# Substitutions in an antibody Fv against ARHGAP19

The target is chicken Rho GTPase-activating protein 19 (ARHGAP19).

Target sequence: MSLKRKEKGVVFGSPLTEEGIAQVSQLIEYLHKNLRAEGLFRVPGNSIRQQILKDALNSGTDIDLDSGEFHSNDVATLLKMFLGELPEPLLTHKHFHAHLKIADLTLFDEKGNKTSTPDKERQIEALQLLFLILPAPNRSLLKLLLDLLYQTAKKQDKNKMSAHNLALMFAPHILWPRNVTANDLQENITKLNNGVTFMIKHSQKLF

Starting Fv, numbered sequentially along each chain: VH: EVQLVQSGAEVKKPGESLKISCKGSGYSFTSYWIEWVRQMPGKGLEWMGEIYPGDSDTKYEKNFKGQVTISADKSISTAYLQWSSLKASDTAMYYCARREWDYYFDYWGQGTLVTVSS VL: EIVLTQSPGTLSLSPGERATLSCRSSQSLVYSEGNTYLHWYQQKPGQAPRLLIYEVSNRFSGIPDRFSGSGSGTDFTLTISRLEPEDFAVYYCMQGTHYPLTFGGGTKVEIK

Computed backbone of the complex, before any changes:
Amino acid sequence: MSLKRKEKGVVFGSPLTEEGIAQVSQLIEYLHKNLRAEGLFRVPGNSIRQQILKDALNSGTDIDLDSGEFHSNDVATLLKMFLGELPEPLLTHKHFHAHLKIADLTLFDEKGNKTSTPDKERQIEALQLLFLILPAPNRSLLKLLLDLLYQTAKKQDKNKMSAHNLALMFAPHILWPRNVTANDLQENITKLNNGVTFMIKHSQKLF
Amino acid sequence: EVQLVQSGAEVKKPGESLKISCKGSGYSFTSYWIEWVRQMPGKGLEWMGEIYPGDSDTKYEKNFKGQVTISADKSISTAYLQWSSLKASDTAMYYCARREWDYYFDYWGQGTLVTVSS
Amino acid sequence: EIVLTQSPGTLSLSPGERATLSCRSSQSLVYSEGNTYLHWYQQKPGQAPRLLIYEVSNRFSGIPDRFSGSGSGTDFTLTISRLEPEDFAVYYCMQGTHYPLTFGGGTKVEIK
């Protein structure tokens, strides 16, 4: 897979564009061919090689990802960096609290006490609705991302990355509040991780 | 209601082939794993292997790999366990079970008793 | 391969008594933060197993609250607070943290 750009421009740190999606799609295609890498998305790549890739994407320089020069962990880390450096999270600030509420939709036991078991039907329906109202570029990239993470989790016996592990790695890069305090993040991090875990496990039904 | 209904008991001779079935209903068959578990007479439970019918991905416990074949036909929501040549030591109860992502088997078939005797 | 050692092999008790069943793993069953794939099943004579407890301590749908699970790492416990006549059965722990998936040898709970 070779990285190519049609025109100059900073891709990282800029609002999501069709060109940005095209660049990320090439990274995602490469990662689909490298799902067996142990610790994929958890083990960091080499910072020098990552910067080379990042600079190439921003300058339009051609790079052959299949050359053997780069490790799958370099590309995986770059994907996370791209998502986390967006001016607004992929899932948007507007829906931050909605995602917390959805993750809290759990079943009740026979005594009427709330459990930790997700109410699968209600969470799927709510996420389908939230995803339909995302900006079109965001929805398109989210589908590609969740498909990748779903397939990564299915190979967890090889790569050692469960859906929960992947959610821990990706949640902070795709969903954060507009005004961040350490206390708010700590209180909500479990719900955010559970919500993203659910999205990965059920991605086939969300789109 | 989720159900796994297995094929009936079998009496076979050594060297014969056999294919037993597990039909799932009441849920999306392609969205869950099907596990096969052996229980020899008077003994405990042994995991044999699994299939994900959505993509036909299979895994086998090492002592069963090459000894049995696990397959599925998603058009009829049915998983299969099959032997090309049965041995007397294959006499056992065989269960199928449905598995979630977190590796617990939430619904089980009623079992298929296979008796292999000369 | 992970070995699950259940003790005791047989537990002879009367209805109304408390049952405590042990499962010890040869290696840690912690998979990730928040995931420990240790599960408990009940098997009555002539019947298929049924799920009781998943991920150490979570009761499956329809399981009475007299059943509870606890433990961490390598040591796990199933507790039946007050035995009912229908609870006399064999109980298996199972781990899903490491392939191959493995079961314990079982604990038979029988009438004294």

All structures and changes in binding described here come from computation, not measurement.

## The loops of both chains

Step 1. Is complex formation favoured or disfavoured by VH Y32D + VH E100W + VH Y103T + VL N35Y?

Result: Strongly disfavoured, the prediction says. In the starting design, VH Y32 hydrogen-bonds to target K120 and VH E100 forms a salt bridge with it, while VH Y103 and VL N35 rest against target Q156 and H164. The variant cannot be placed reliably, so the cause is unclear. The starting design remains the parent, the best design so far.

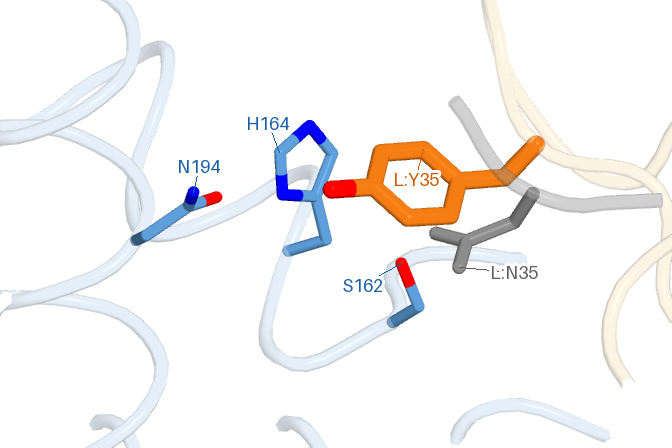
VL N35Y with target S162, H164 and N194, showing the old side chain in gray, the new in orange and target residues in blue. The close-ups each come from a single predicted structure, whose polar contacts are dashed; some don't hold up in repeat predictions, and the text doesn't count them.

Step 2. Which direction does binding move with VH E50R + VH G54D + VH R99Q + VL V30L + VL Y31H?

Result: Sharply upward in the prediction, and this becomes the parent. The Fv shifts, and three previously idle positions reach the target: VH R50 pairs with the oppositely charged target D157, while VH D54 and VH Q99 graze target Q151 and K154. VL Y31H gives up contact with target S162, and VH S31 gains contact with target Y150. No single substitution can take the credit.

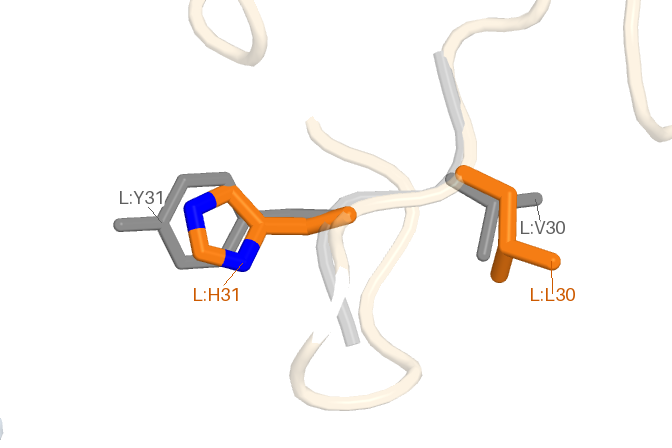
VL Y31H + VL V30L, with the old binder overlaid on the new pose and no target residue near enough to draw.

## The VH aromatics near target K154

Step 3. After VH Y52E + VH W101D + VH Y103L, how well does this Fv bind?

Result: Probably far less well, by prediction. In the parent, VH Y52 lies against target Q151 and K154, and VH W101 against target Y150, A153, K154 and K201. Small acids plausibly cannot replace those broad rings, though the variant yields no dependable structure to check.

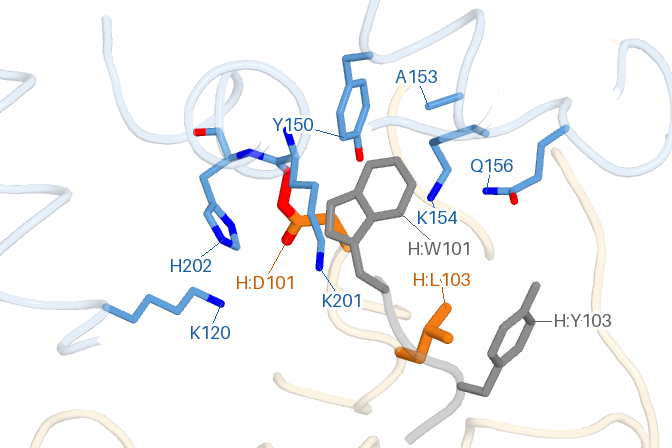
VH W101D + VH Y103L with target Y150, A153, K154, Q156 and K201.

Step 4. Does VH W33R + VH Y52Q + VH K59H favour or disfavour the complex?

Result: The modelled complex is heavily disfavoured. VH W33 and VH K59 only brush the target in the parent, whereas VH Y52 supplies packing and a hydrogen bond to target Q151. Losing that tyrosine may matter, but the new contacts are too uncertain to read.

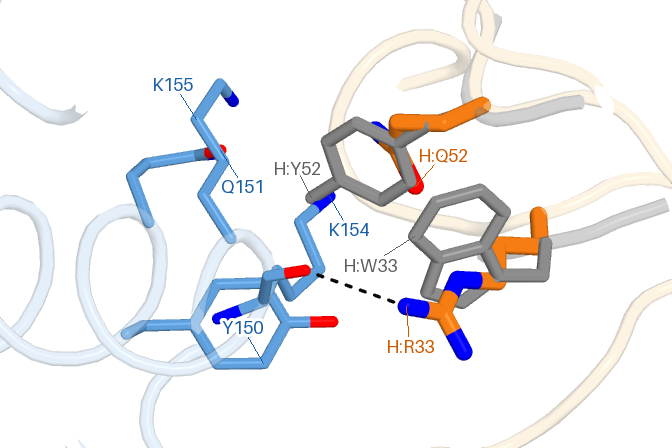
VH Y52Q + VH W33R with target Y150, Q151, K154 and K155.

## The VL loops and CDR-H2

Step 5. Which way does binding move with VL N35K + VL N58Y + VL H98E?

Result: Predicted binding stays roughly flat, so the parent stands. The larger VL Y58 extends a contact with target T117 to S116 and P118. VL K35 brings a like charge near target K201, and VL E98 makes no lasting contact.

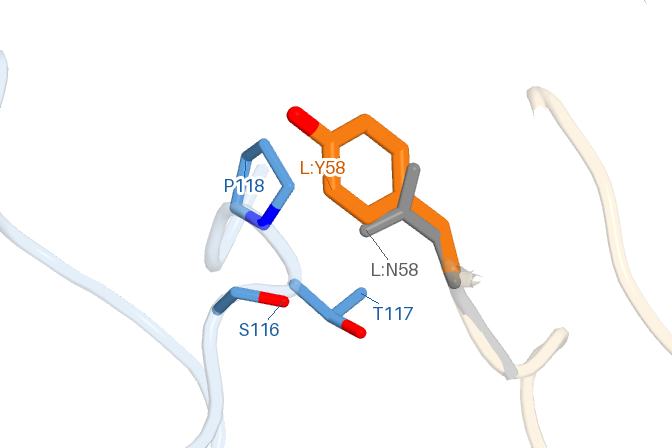
VL N58Y with target S116, T117 and P118, the old binder overlaid on the new pose.

Step 6. How well does the Fv bind after VL N35K + VL H39N + VL H98E?

Result: About as well as before, by computation, and the parent is kept. VL positions 39 and 98 have no steady partner before or after, while VL K35 again approaches target K201.

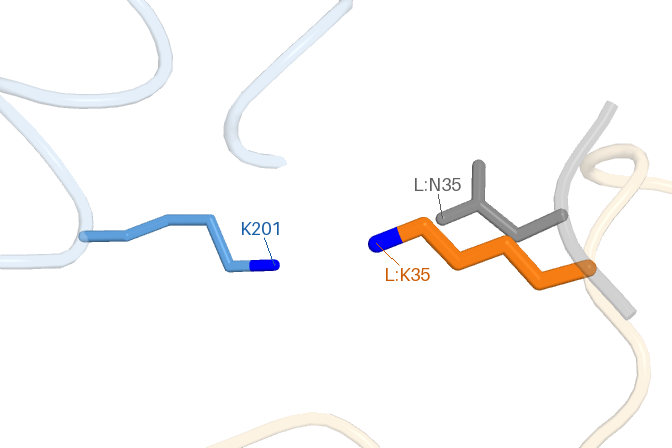
VL N35K with target K201.

Step 7. Is complex formation favoured or disfavoured by VL S32Y + VL N35K + VL H98E?

Result: Neither, in the model, so the parent stays. VL Y32 reaches target K160, which the serine does not. As in step 5, extra aromatic contact from VL comes without a net gain.

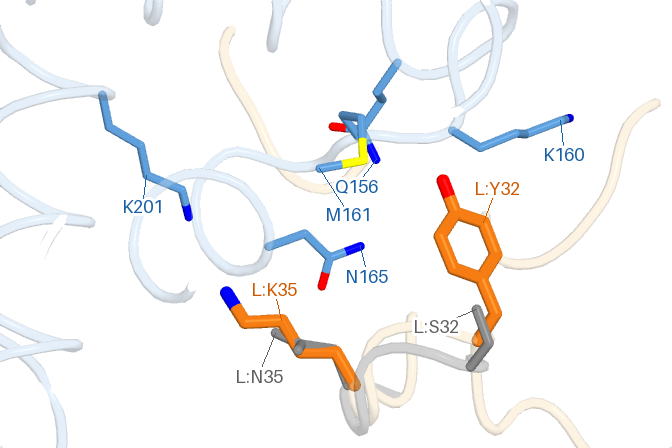
VL S32Y + VL N35K with target Q156, K160, M161, N165 and K201, the old binder overlaid on the new pose.

Step 8. Where does binding go with VH D54Y + VL N35K + VL H98E?

Result: Slightly upward in the prediction, giving a new parent. Where VH D54 only skims target Q151, the tyrosine settles against it and hydrogen-bonds to target H32. The two VL substitutions also appear in three neutral variants, which suggests the tyrosine is responsible, although it is never tested alone.

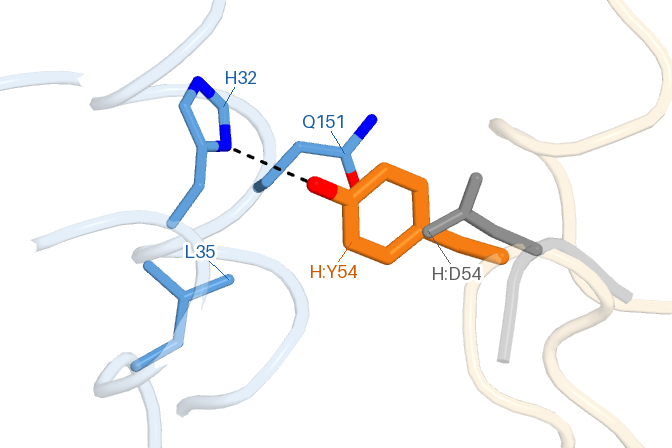
VH D54Y with target H32, L35 and Q151.

## The VH loops around target Y150 and Q151

Step 9. After VH Y32D + VH W33Y + VH Y52E, how well does the Fv bind?

Result: It is expected to bind much less well. VH D32 and VH E52 form salt bridges with target K154 and K155, and VH Y33 hydrogen-bonds to the target K154 backbone. However, the VH Y52 contacts disappear, as do several made by VH S31. Charge pairing seems a poor trade for that close fit.

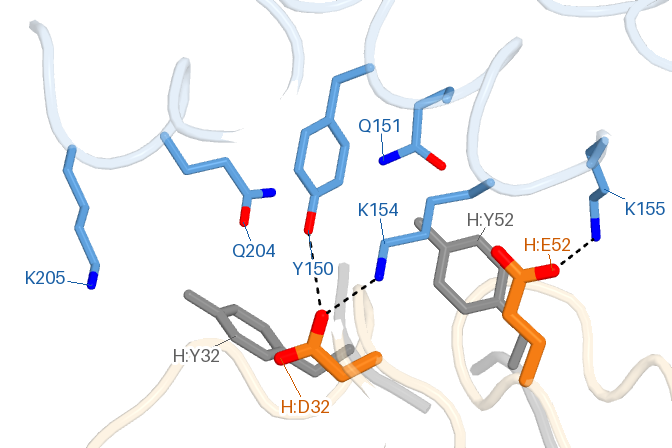
VH Y52E + VH Y32D with target Y150, Q151, K154, K155, Q204 and K205.

Step 10. Does VH S31Q + VL N58L favour or disfavour the complex?

Result: Predicted formation is essentially unaffected, and neither substitution is kept. VH Q31 reproduces the serine's contacts, including hydrogen bonds from its backbone to target Y150 and K154, which need no particular side chain. VL L58 firms up a faint contact with target T117.

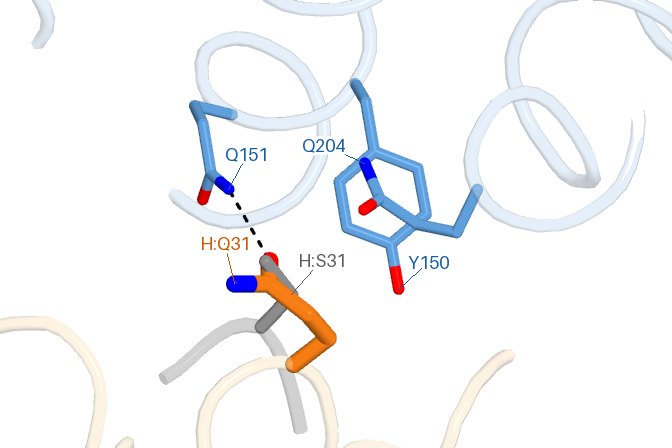
VH S31Q with target Y150, Q151 and Q204.

Step 11. Which direction does binding move with VH S56D?

Result: Nowhere; computed binding stays about level and the parent is unchanged. Neither serine nor aspartate engages the target here, which probably explains the indifference.

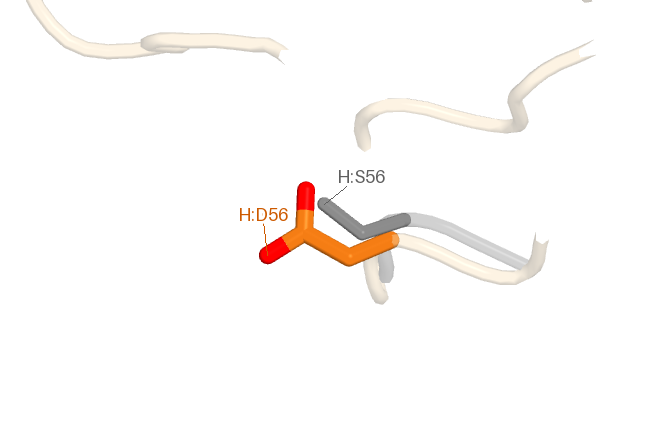
VH S56D, with no target residue near enough to draw.

Step 12. How well does the Fv bind after VH T30R + VH S56D + VL S32D?

Result: Probably a little better, by prediction, and all three are carried forward. Unlike the threonine, the long VH R30 reaches target D147 to form a salt bridge. Nearby, VH Y32 and VH Y54 gain packing against target Q204 and L35. Neither new aspartate has a steady partner, so the arginine is the likeliest contributor, though unproven.

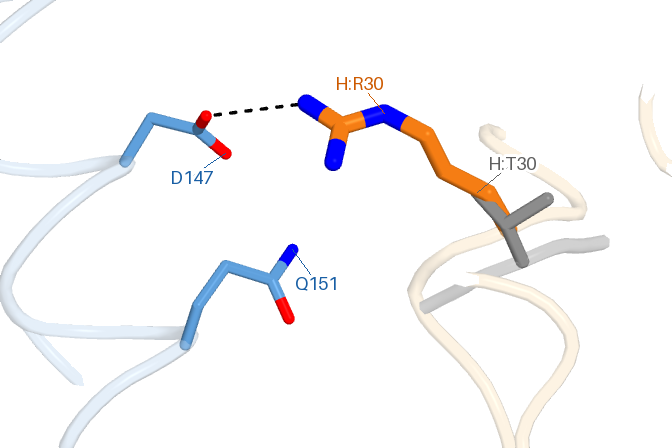
VH T30R with target D147 and Q151.

Step 13. Is complex formation favoured or disfavoured by VH W101Q?

Result: Strongly disfavoured in the model. Glutamine keeps both the packing against target K201 and the hydrogen bond to its backbone, but loses target Y150, A153 and K154. The VH R30 salt bridge goes too. This lone substitution shows that the tryptophan matters, probably because its wide ring spans several residues at once.

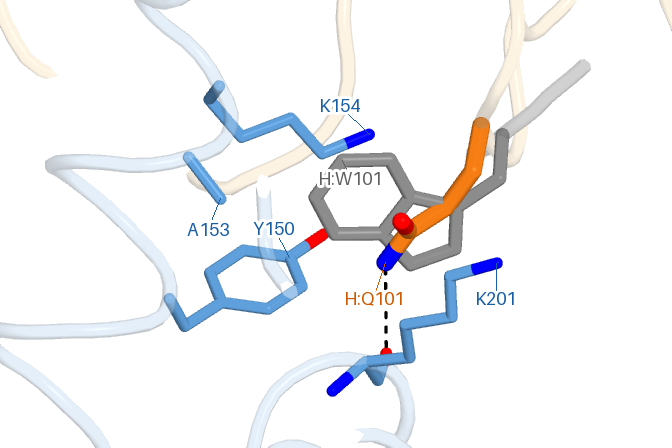
VH W101Q with target Y150, A153, K154 and K201.

Step 14. Which way does binding move with VH S31Y + VH Y52Q?

Result: Predicted binding falls steeply. VH Y31 retains packing but lacks the serine's hydrogen bonds to target Q151 and Q204. VH Q52 leaves target Q151 and K154 for K155. Either change could contribute, though every variant lacking VH Y52 fares far worse.

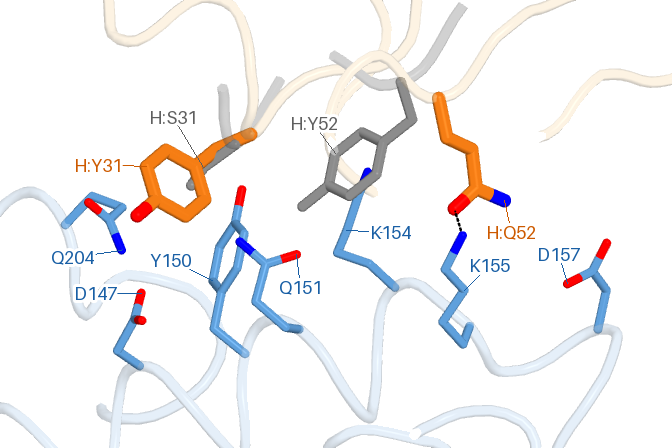
VH S31Y + VH Y52Q with target Y150, Q151, K154, K155 and Q204.

## The whole interface

The best design comes from step 12 and is predicted to bind far better than the start. It carries T30R + E50R + G54Y + S56D + R99Q in VH and V30L + Y31H + S32D + N35K + H98E in VL.

Final sequence: VH: EVQLVQSGAEVKKPGESLKISCKGSGYSFRSYWIEWVRQMPGKGLEWMGRIYPYDDDTKYEKNFKGQVTISADKSISTAYLQWSSLKASDTAMYYCARQEWDYYFDYWGQGTLVTVSS VL: EIVLTQSPGTLSLSPGERATLSCRSSQSLLHDEGKTYLHWYQQKPGQAPRLLIYEVSNRFSGIPDRFSGSGSGTDFTLTISRLEPEDFAVYYCMQGTEYPLTFGGGTKVEIK

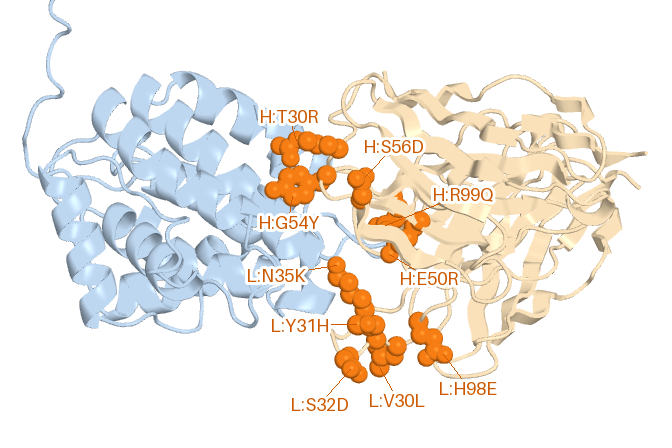
The final complex, with the target pale blue, the binder pale orange and side chains that differ from the start as orange spheres.

The predictions favour VH aromatics laid against the target helix that bears Y150, Q151 and K154. Tryptophan at VH 101 has the clearest support, followed by tyrosine at VH 52, which is only ever replaced alongside other residues. Tyrosine at VH 54 and arginine at VH 30 each accompany a slight gain, and VH 31 accepts serine or glutamine for hydrogen bonding.

Around this core, acids meet the target's positive charges: VH D55 pairs with target R36 and K155, VH D57 with target K155, and VH D102 with target K201. The added VL packing brings no clear predicted benefit. Above all, the predictions argue against trading the central rings for acids or amides, even when new salt bridges or hydrogen bonds appear.